Biochemist: The target is bacterial translation initiation factor IF-3.

Target sequence: MSAIAAQEPRLNEEITARECRLIGFDGEQMGIYPVVQAQRIADDEGLDLVEIAPMADPPVCRIMDYGKFKYDQAIKAKQARKNQSKIETKEMKFRPKIDVGDYTTKKKHVLRFLDGGNKVKITIMFRGREMAHPEQGLTILERLADDLKDVAVIENQPKMEGRNMHMLIAPLPSAVAAKKKKENEQKEEEGKADNA

Starting minibinder: SREERERRERIEGLRYQAGAALDLVEELLDRYDGTEEERRELREFRDEVERAMANPNLREQEAQLEDIHARGQALLVRVLDAAQRRQ

A model of the two together, with the target as the first chain:
């Protein structure tokens, strides 16, 4: 059983299957087609036939502009690298014996930093006798990670270093994109109301 | 190095593969009035792909994308089958 050599999708003449489940340019299912016929449909529209699920039976193929797709993907990758160089890591400090009010306030700050596209280093600061109970810090970090699982991902798991326990979290891109989409939709609705 | 360059090229190909699957997932989320469970699975797949794409560790990213590619095809087929039955 060999590993799947998941490289770029096969397109056009690279597709070896005889039949495919064909997805149109607009995402509509067109049914099962001989690949030769699917290719003709793509050619007539000046587009590509792209094998997006080669392991399916029959393979799933989609009609799309693959050159534009690759260009768009390359732009997204370049912007992510630029944004990464501008990303700051903020730090939020907790004590092992934090009460609910203080926890809630600091969690709101962590959320604000994540909303800004920043990574957050969560630091549990132990003092004196508290060093005998590192599990209290781990419990806080695990609770915080669970509380934020819909908006963040753990980049560095909790780790004790000296008198501090650290965890690094980063924002989920989909959460940022969803928030931006909502904001754009709200602005458009307000604009229409003004013009009416 | 040559080995590092080859790894980056493999990852680039895996990213195009995952991106093509993700585009179809986005279309399904827009057009397909599926069950809440189906829609949740599609959103979780999207989120998983995005987390993998953001992973700065290339070795881990490569493994994540390979696993995502295998599991994503099964998800897509299941959802496409369900959508076709409702036509």
């Amino acid at each position: 059983m060999s590993a799947i050599a998941a490289q770029e999708p096969r397109l056009n003449e690279e597709i070896t299957a005889r039949e495919c489940r064909l997805i149109g340019f607009d995402g509509e299912q067109m049914g099962i087609y001989p690949v030769v016929q699917a290719q003709r449909i793509a050619d007539d529209e000046g587009l590509d036939l792209v094998e997006i699920a080669p392991m399916a039976d029959p393979p799933v193929c989609r009609i799309m502009d693959y050159g534009k797709f690759k260009y768009d993907q390359a732009i997204k990758a370049k912007q992510a690298r630029k944004n990464q160089s501008k990303i700051e890591t903020k730090e939020m400090k907790f004590r092992p014996k934090i009460d609910v009010g203080d926890y809630t306030t600091k969690k709101k700050h962590v959320l604000r930093f994540l909303d800004g596209g920043n990574k957050v280093k969560i630091t549990i600061m132990f003092r004196g006798r508290e060093m005998a109970h590192p599990e209290q810090g781990l419990t806080i970090l695990e609770r915080l990670a669970d509380d934020l699982k819909d908006v963040a991902v753990i980049e560095n798991q909790p780790k004790m270093e000296g008198r501090n326990m650290h965890m690094l979290i980063a924002p989920l891109p989909s959460a940022v994109a969803a928030k931006k989409k909502k904001e754009n939709e709200q602005k458009e609705e307000e604009g229409k109301a003004d013009n009416a | 190095s040559r080995e590092e360059r080859e790894r980056r090229e493999r990852i680039e190909g895996l990213r195009y593969q995952a991106g093509a699957a993700l585009d179809l997932v986005e279309e399904l989320l827009d057009r397909y009035d599926g069950t809440e469970e189906e829609r949740r699975e599609l959103r979780e797949f999207r989120d998983e792909v995005e987390r993998a794409m953001a992973n700065p560790n290339l070795r881990e990213q490569e493994a994540q994308l390979e696993d995502i590619h295998a599991r994503g095809q099964a998800l897509l087929v299941r959802v496409l089958d369900a959508a076709q039955r409702r036509q």

Structural biologist: All the structures are computed, so every effect on binding is a prediction, not a measurement.

Biochemist: In the binder's first helix, A20 rests against target I52. What does A20->L do?

Structural biologist: It is predicted to strengthen binding, and this candidate becomes the template. The binder shifts, and leucine reaches target P9, V50, I52, M64, Y66 and F69. It probably fills a hydrophobic patch that alanine leaves mostly uncovered.

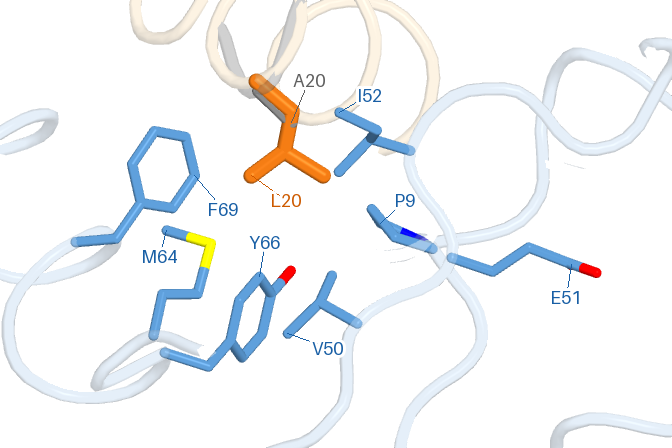
A20->L beside target P9, I52, M64 and F69, with the old side chain gray, the new one orange and target residues blue. The close-ups each come from a single predicted structure, whose polar contacts are dashed; a bond that most other predictions lack is treated as absent in the text.

Biochemist: With binder L20 in that patch and E27 against target D26, what about L20->N/E27->Y?

Structural biologist: Predicted affinity decreases sharply, and no reliable bound arrangement emerges. A polar amide seems ill suited to the patch, though tyrosine may share the blame.

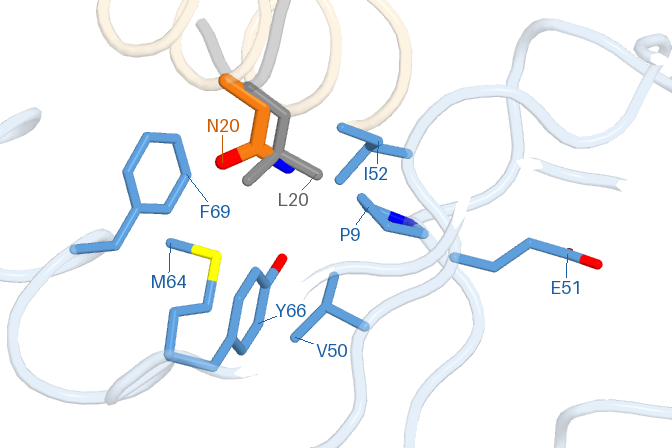
L20->N overlaid on the template's pose, near target P9, I52, M64 and F69.

Biochemist: E27->Q/Q84->V? Binder E27 meets target D26, while Q84, in the third helix, grazes target Q29.

Structural biologist: The pair is predicted to weaken binding. Glutamine still meets D26, and valine only brushes target R21 and Q29. Binder Q17 loses target P9 and L20 loses target Y66, but neither substitution clearly explains that.

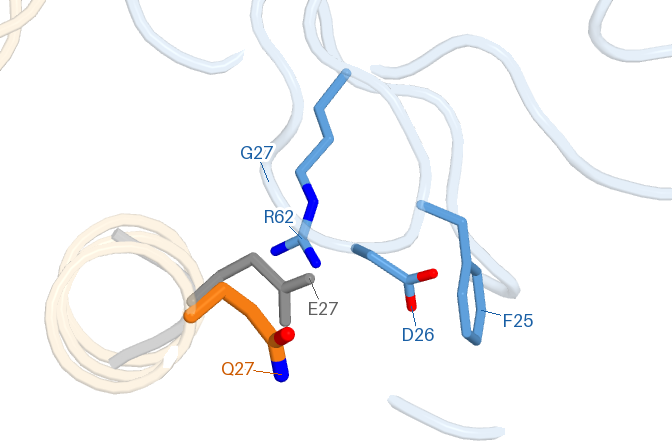
E27->Q near target D26, G27 and R62.

Biochemist: Binder E9 skims target A6, and D30 has no stable partner. How does E9->I/D30->A fare?

Structural biologist: It is predicted to be neutral, and the template stays. Isoleucine also only skims A6 and alanine finds no partner, so both positions look peripheral.

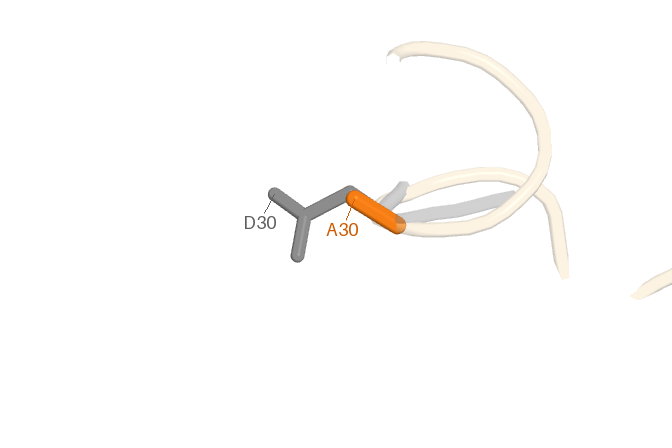
D30->A, with no target residue close enough to draw.

Biochemist: What about G19->V/H69->W? Binder G19 hardly reaches target F69 and Q73, and binder H69, in the third helix, lies against target A5 and P54.

Structural biologist: The modelled interface improves, making this the template. In a shifted pose, valine packs against target F69, and tryptophan against target P54 and M55. Both plausibly bury more nonpolar surface, but their contributions can't be separated.

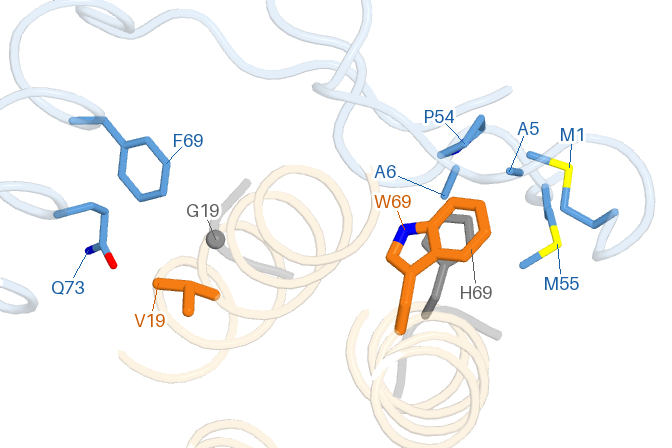
G19->V/H69->W with target A5, P54, M55, F69 and Q73.

Biochemist: Binder E27 now forms salt bridges with target R62 and K93, while E50, in the second helix, has no lasting contact. And E27->L/E50->M?

Structural biologist: That is predicted to be advantageous, and both substitutions enter the template. Leucine lies on the target loop at D26 and G27, while methionine just grazes target P173. The binder resettles, adding contacts from L24, L28 and L76 to target I52, G27 and V60, respectively. Better packing may outweigh the lost salt bridges.

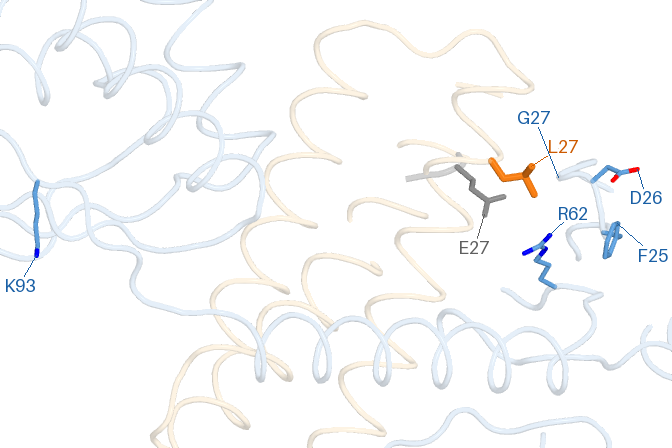
E27->L with target D26, G27, R62 and K93.

Biochemist: Along that target loop, binder L27 covers D26 and G27, and R31 covers G27 and E28. What follows from L27->I/R31->Q?

Structural biologist: The modelled interface deteriorates badly. The pose moves, isoleucine retains only G27, and glutamine hydrogen-bonds to the G27 backbone but leaves E28. Branching near the backbone may fit poorly here, and losing a positive charge beside an acidic loop could also hurt.

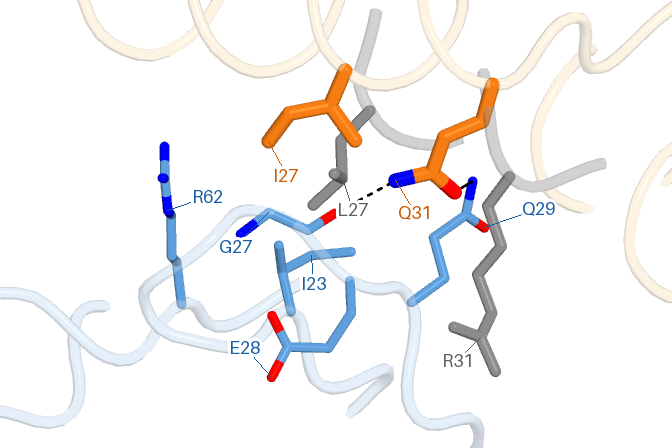
L27->I/R31->Q near target G27, E28 and Q29.

Biochemist: Take A21->V/L27->F. Binder A21 is barely in reach of target I52, and L27 sits on target D26 and G27.

Structural biologist: Predicted affinity decreases. Valine packs on I52 and phenylalanine adds target R62, but binder Y16 trades target K70 and Q73 for P9 and Y66, and R15 loses its hydrogen bond to target Q73. The added bulk may disturb how the first helix sits.

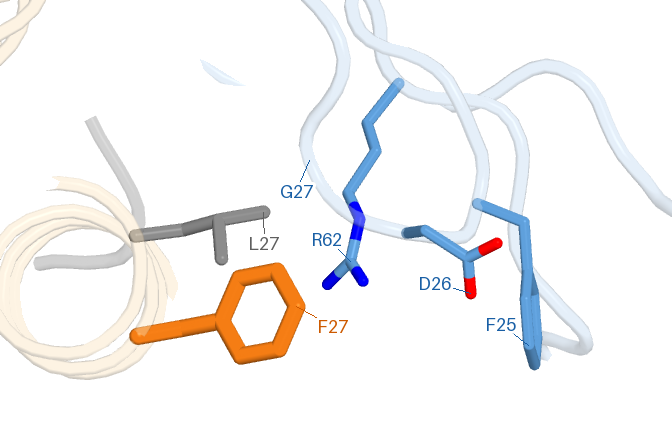
L27->F with target D26, G27 and R62.

Biochemist: Binder G13 lightly touches target Q7 and E8, and D47 has no regular partner. What does G13->H/D47->V give?

Structural biologist: Predicted binding is about unchanged, so neither is kept. Histidine lies along target A6, Q7 and E8 and hydrogen-bonds to the A6 backbone, while valine stays unengaged. Binder Y16 and Q17 both lose E8, perhaps cancelling the gain.

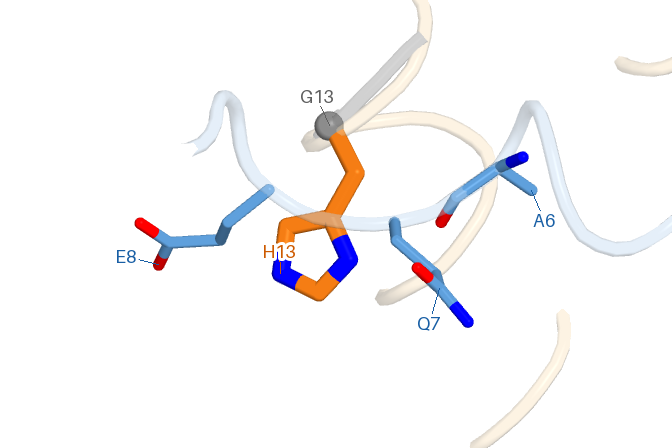
G13->H beside target A6, Q7 and E8.

Biochemist: And L20->A/Q84->R? Binder L20 contacts target P9, I52, M64 and F69, and Q84 now hydrogen-bonds to target R21.

Structural biologist: This is predicted to be severely damaging. The binder shifts, alanine keeps only F69, and arginine brings positive charge close to R21. Uncovering the patch probably costs affinity, given the earlier gain from leucine alone, and repulsion may add to it.

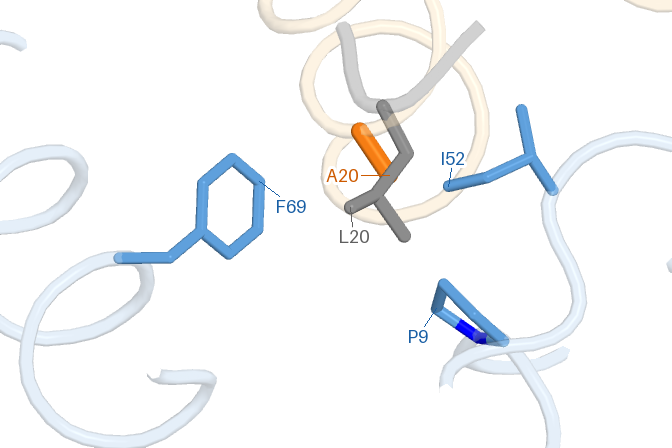
L20->A near target P9, I52 and F69.

Biochemist: Binder L28 touches target G27, and L76 packs against target I52 and V60. How about L28->Q/L76->G?

Structural biologist: The pair is predicted to be tolerated, with no real gain, so the template stands. Glycine gives up those contacts, while glutamine hydrogen-bonds to target Q29 and the G27 backbone. Either the bonds compensate or L76 contributes little.

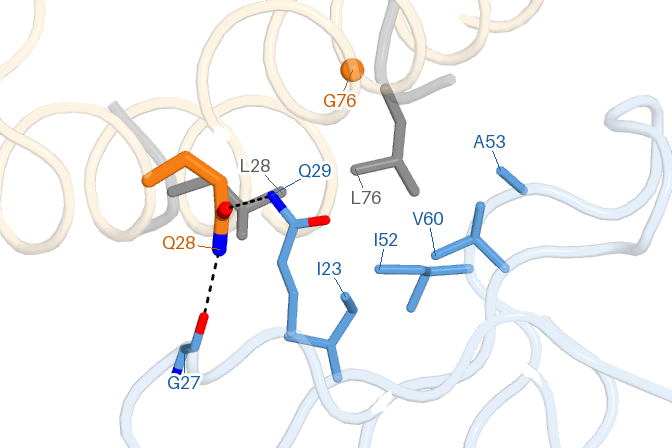
L28->Q/L76->G with target G27, Q29, I52 and V60.

Biochemist: L14->T/A70->L? Binder L14 rests on target Q7, and A70 makes no consistent contact.

Structural biologist: The prediction is much weaker binding. Threonine scarcely reaches target A6 and Q7, leucine meets target M1 and M55, and binder L24 loses target I23 as the pose changes. Threonine's low helix propensity or the bulk at 70 could be responsible.

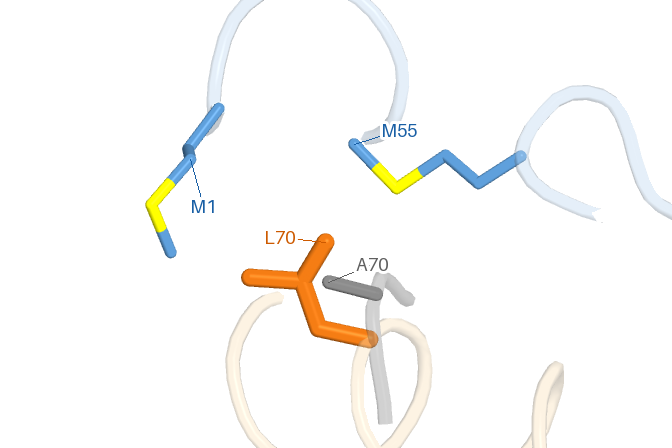
A70->L beside target M1 and M55.

Biochemist: Binder R15 hydrogen-bonds to target Q73, and L24 lies on the target's strands at I23, I52 and R62. What happens with R15->M/L24->F?

Structural biologist: It is predicted to be strongly deleterious. Methionine loses the hydrogen bond, and phenylalanine keeps I23 and I52 but not R62. The binder moves, so the ring may be too large. The lost bond is a less likely sole cause, since it also disappears in the tolerated L28->Q/L76->G candidate.

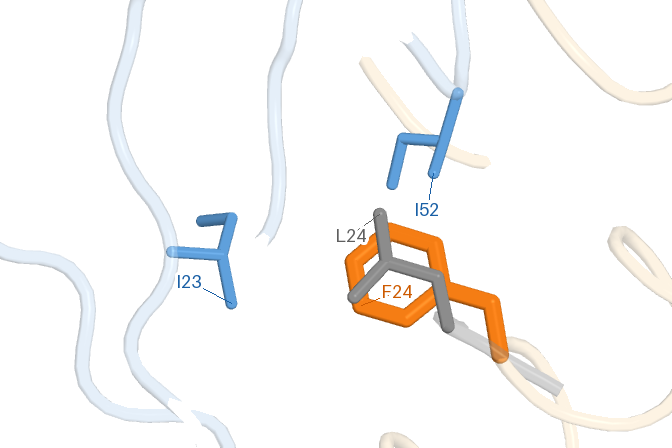
L24->F against target I23 and I52.

Biochemist: Binder R51 has no steady partner in this template, and V77 just brushes target R21 and A56. What of R51->Y/V77->F?

Structural biologist: Predicted affinity falls steeply, leaving no trustworthy pose. Phenylalanine might crowd the third helix against the target, but the old contacts don't explain so large an effect.

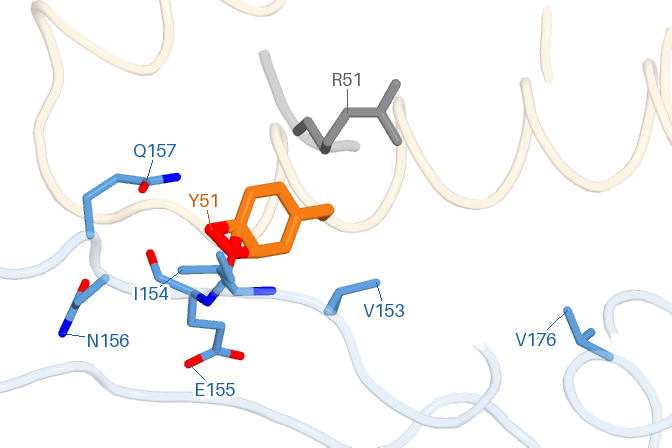
R51->Y with target V153, E155, N156 and V176.

Biochemist: Consider Q17->F/Q73->V. Binder Q17 lies along target Q7, E8 and P9, and binder Q73 along target A53 and M55. They hydrogen-bond to the backbones of Q7 and M55, respectively.

Structural biologist: This is predicted to weaken binding greatly. In an altered pose, phenylalanine meets target P9, I52 and P54, and valine meets target M55 and A56. Neither side chain can replace those hydrogen bonds, which probably help position both helices.

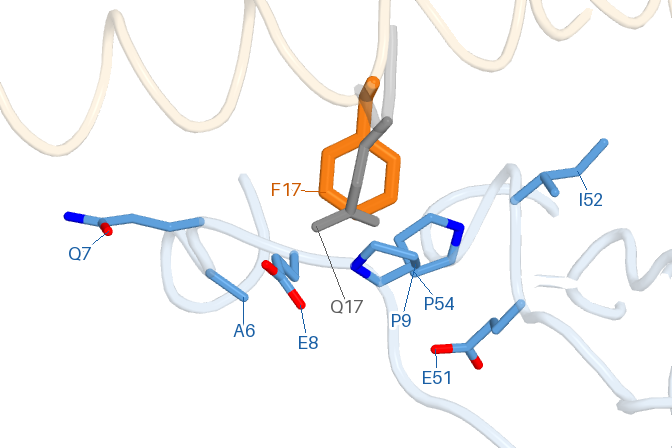
Q17->F near target Q7, P9, I52 and P54.

Biochemist: Which design is best overall?

Structural biologist: The template carrying G19->V/A20->L/E27->L/E50->M/H69->W. It has a confidently modelled interface and is predicted to bind far more strongly than the start.

Its sequence: SREERERRERIEGLRYQAVLALDLVELLLDRYDGTEEERRELREFRDEVMRAMANPNLREQEAQLEDIWARGQALLVRVLDAAQRRQ

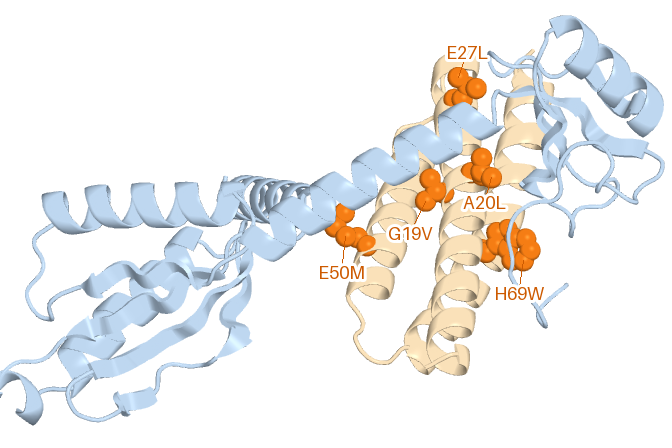
The whole complex, with the target pale blue, the binder pale orange and side chains that differ from the start as orange spheres.

Biochemist: So what does this target want from a binder?

Structural biologist: The predictions favor hydrophobic packing from the first and third helices, edged by hydrogen bonds. The clearest preference is leucine at binder position 20, covering target P9, I52, M64 and F69. Evidence from paired substitutions supports leucines at 24 and 27, valine at 19 against target F69, and tryptophan at 69 against target P54. It also supports keeping glutamines at 17 and 73 to bond with the target's backbone, and arginine at 31 by the acidic loop.

Binder Y16, against target F69, K70 and Q73, and L80 and D81, around target R21, also carry the interface, although they are untested. Binder positions 9, 13, 30 and 47 look permissive.

The predictions argue against small or polar residues at binder position 20 and, less certainly, against aromatic rings at 17, 24, 27 or 77 and positive charge facing target R21. Extra contacts seem to help only when the existing packing and backbone hydrogen bonds are largely preserved.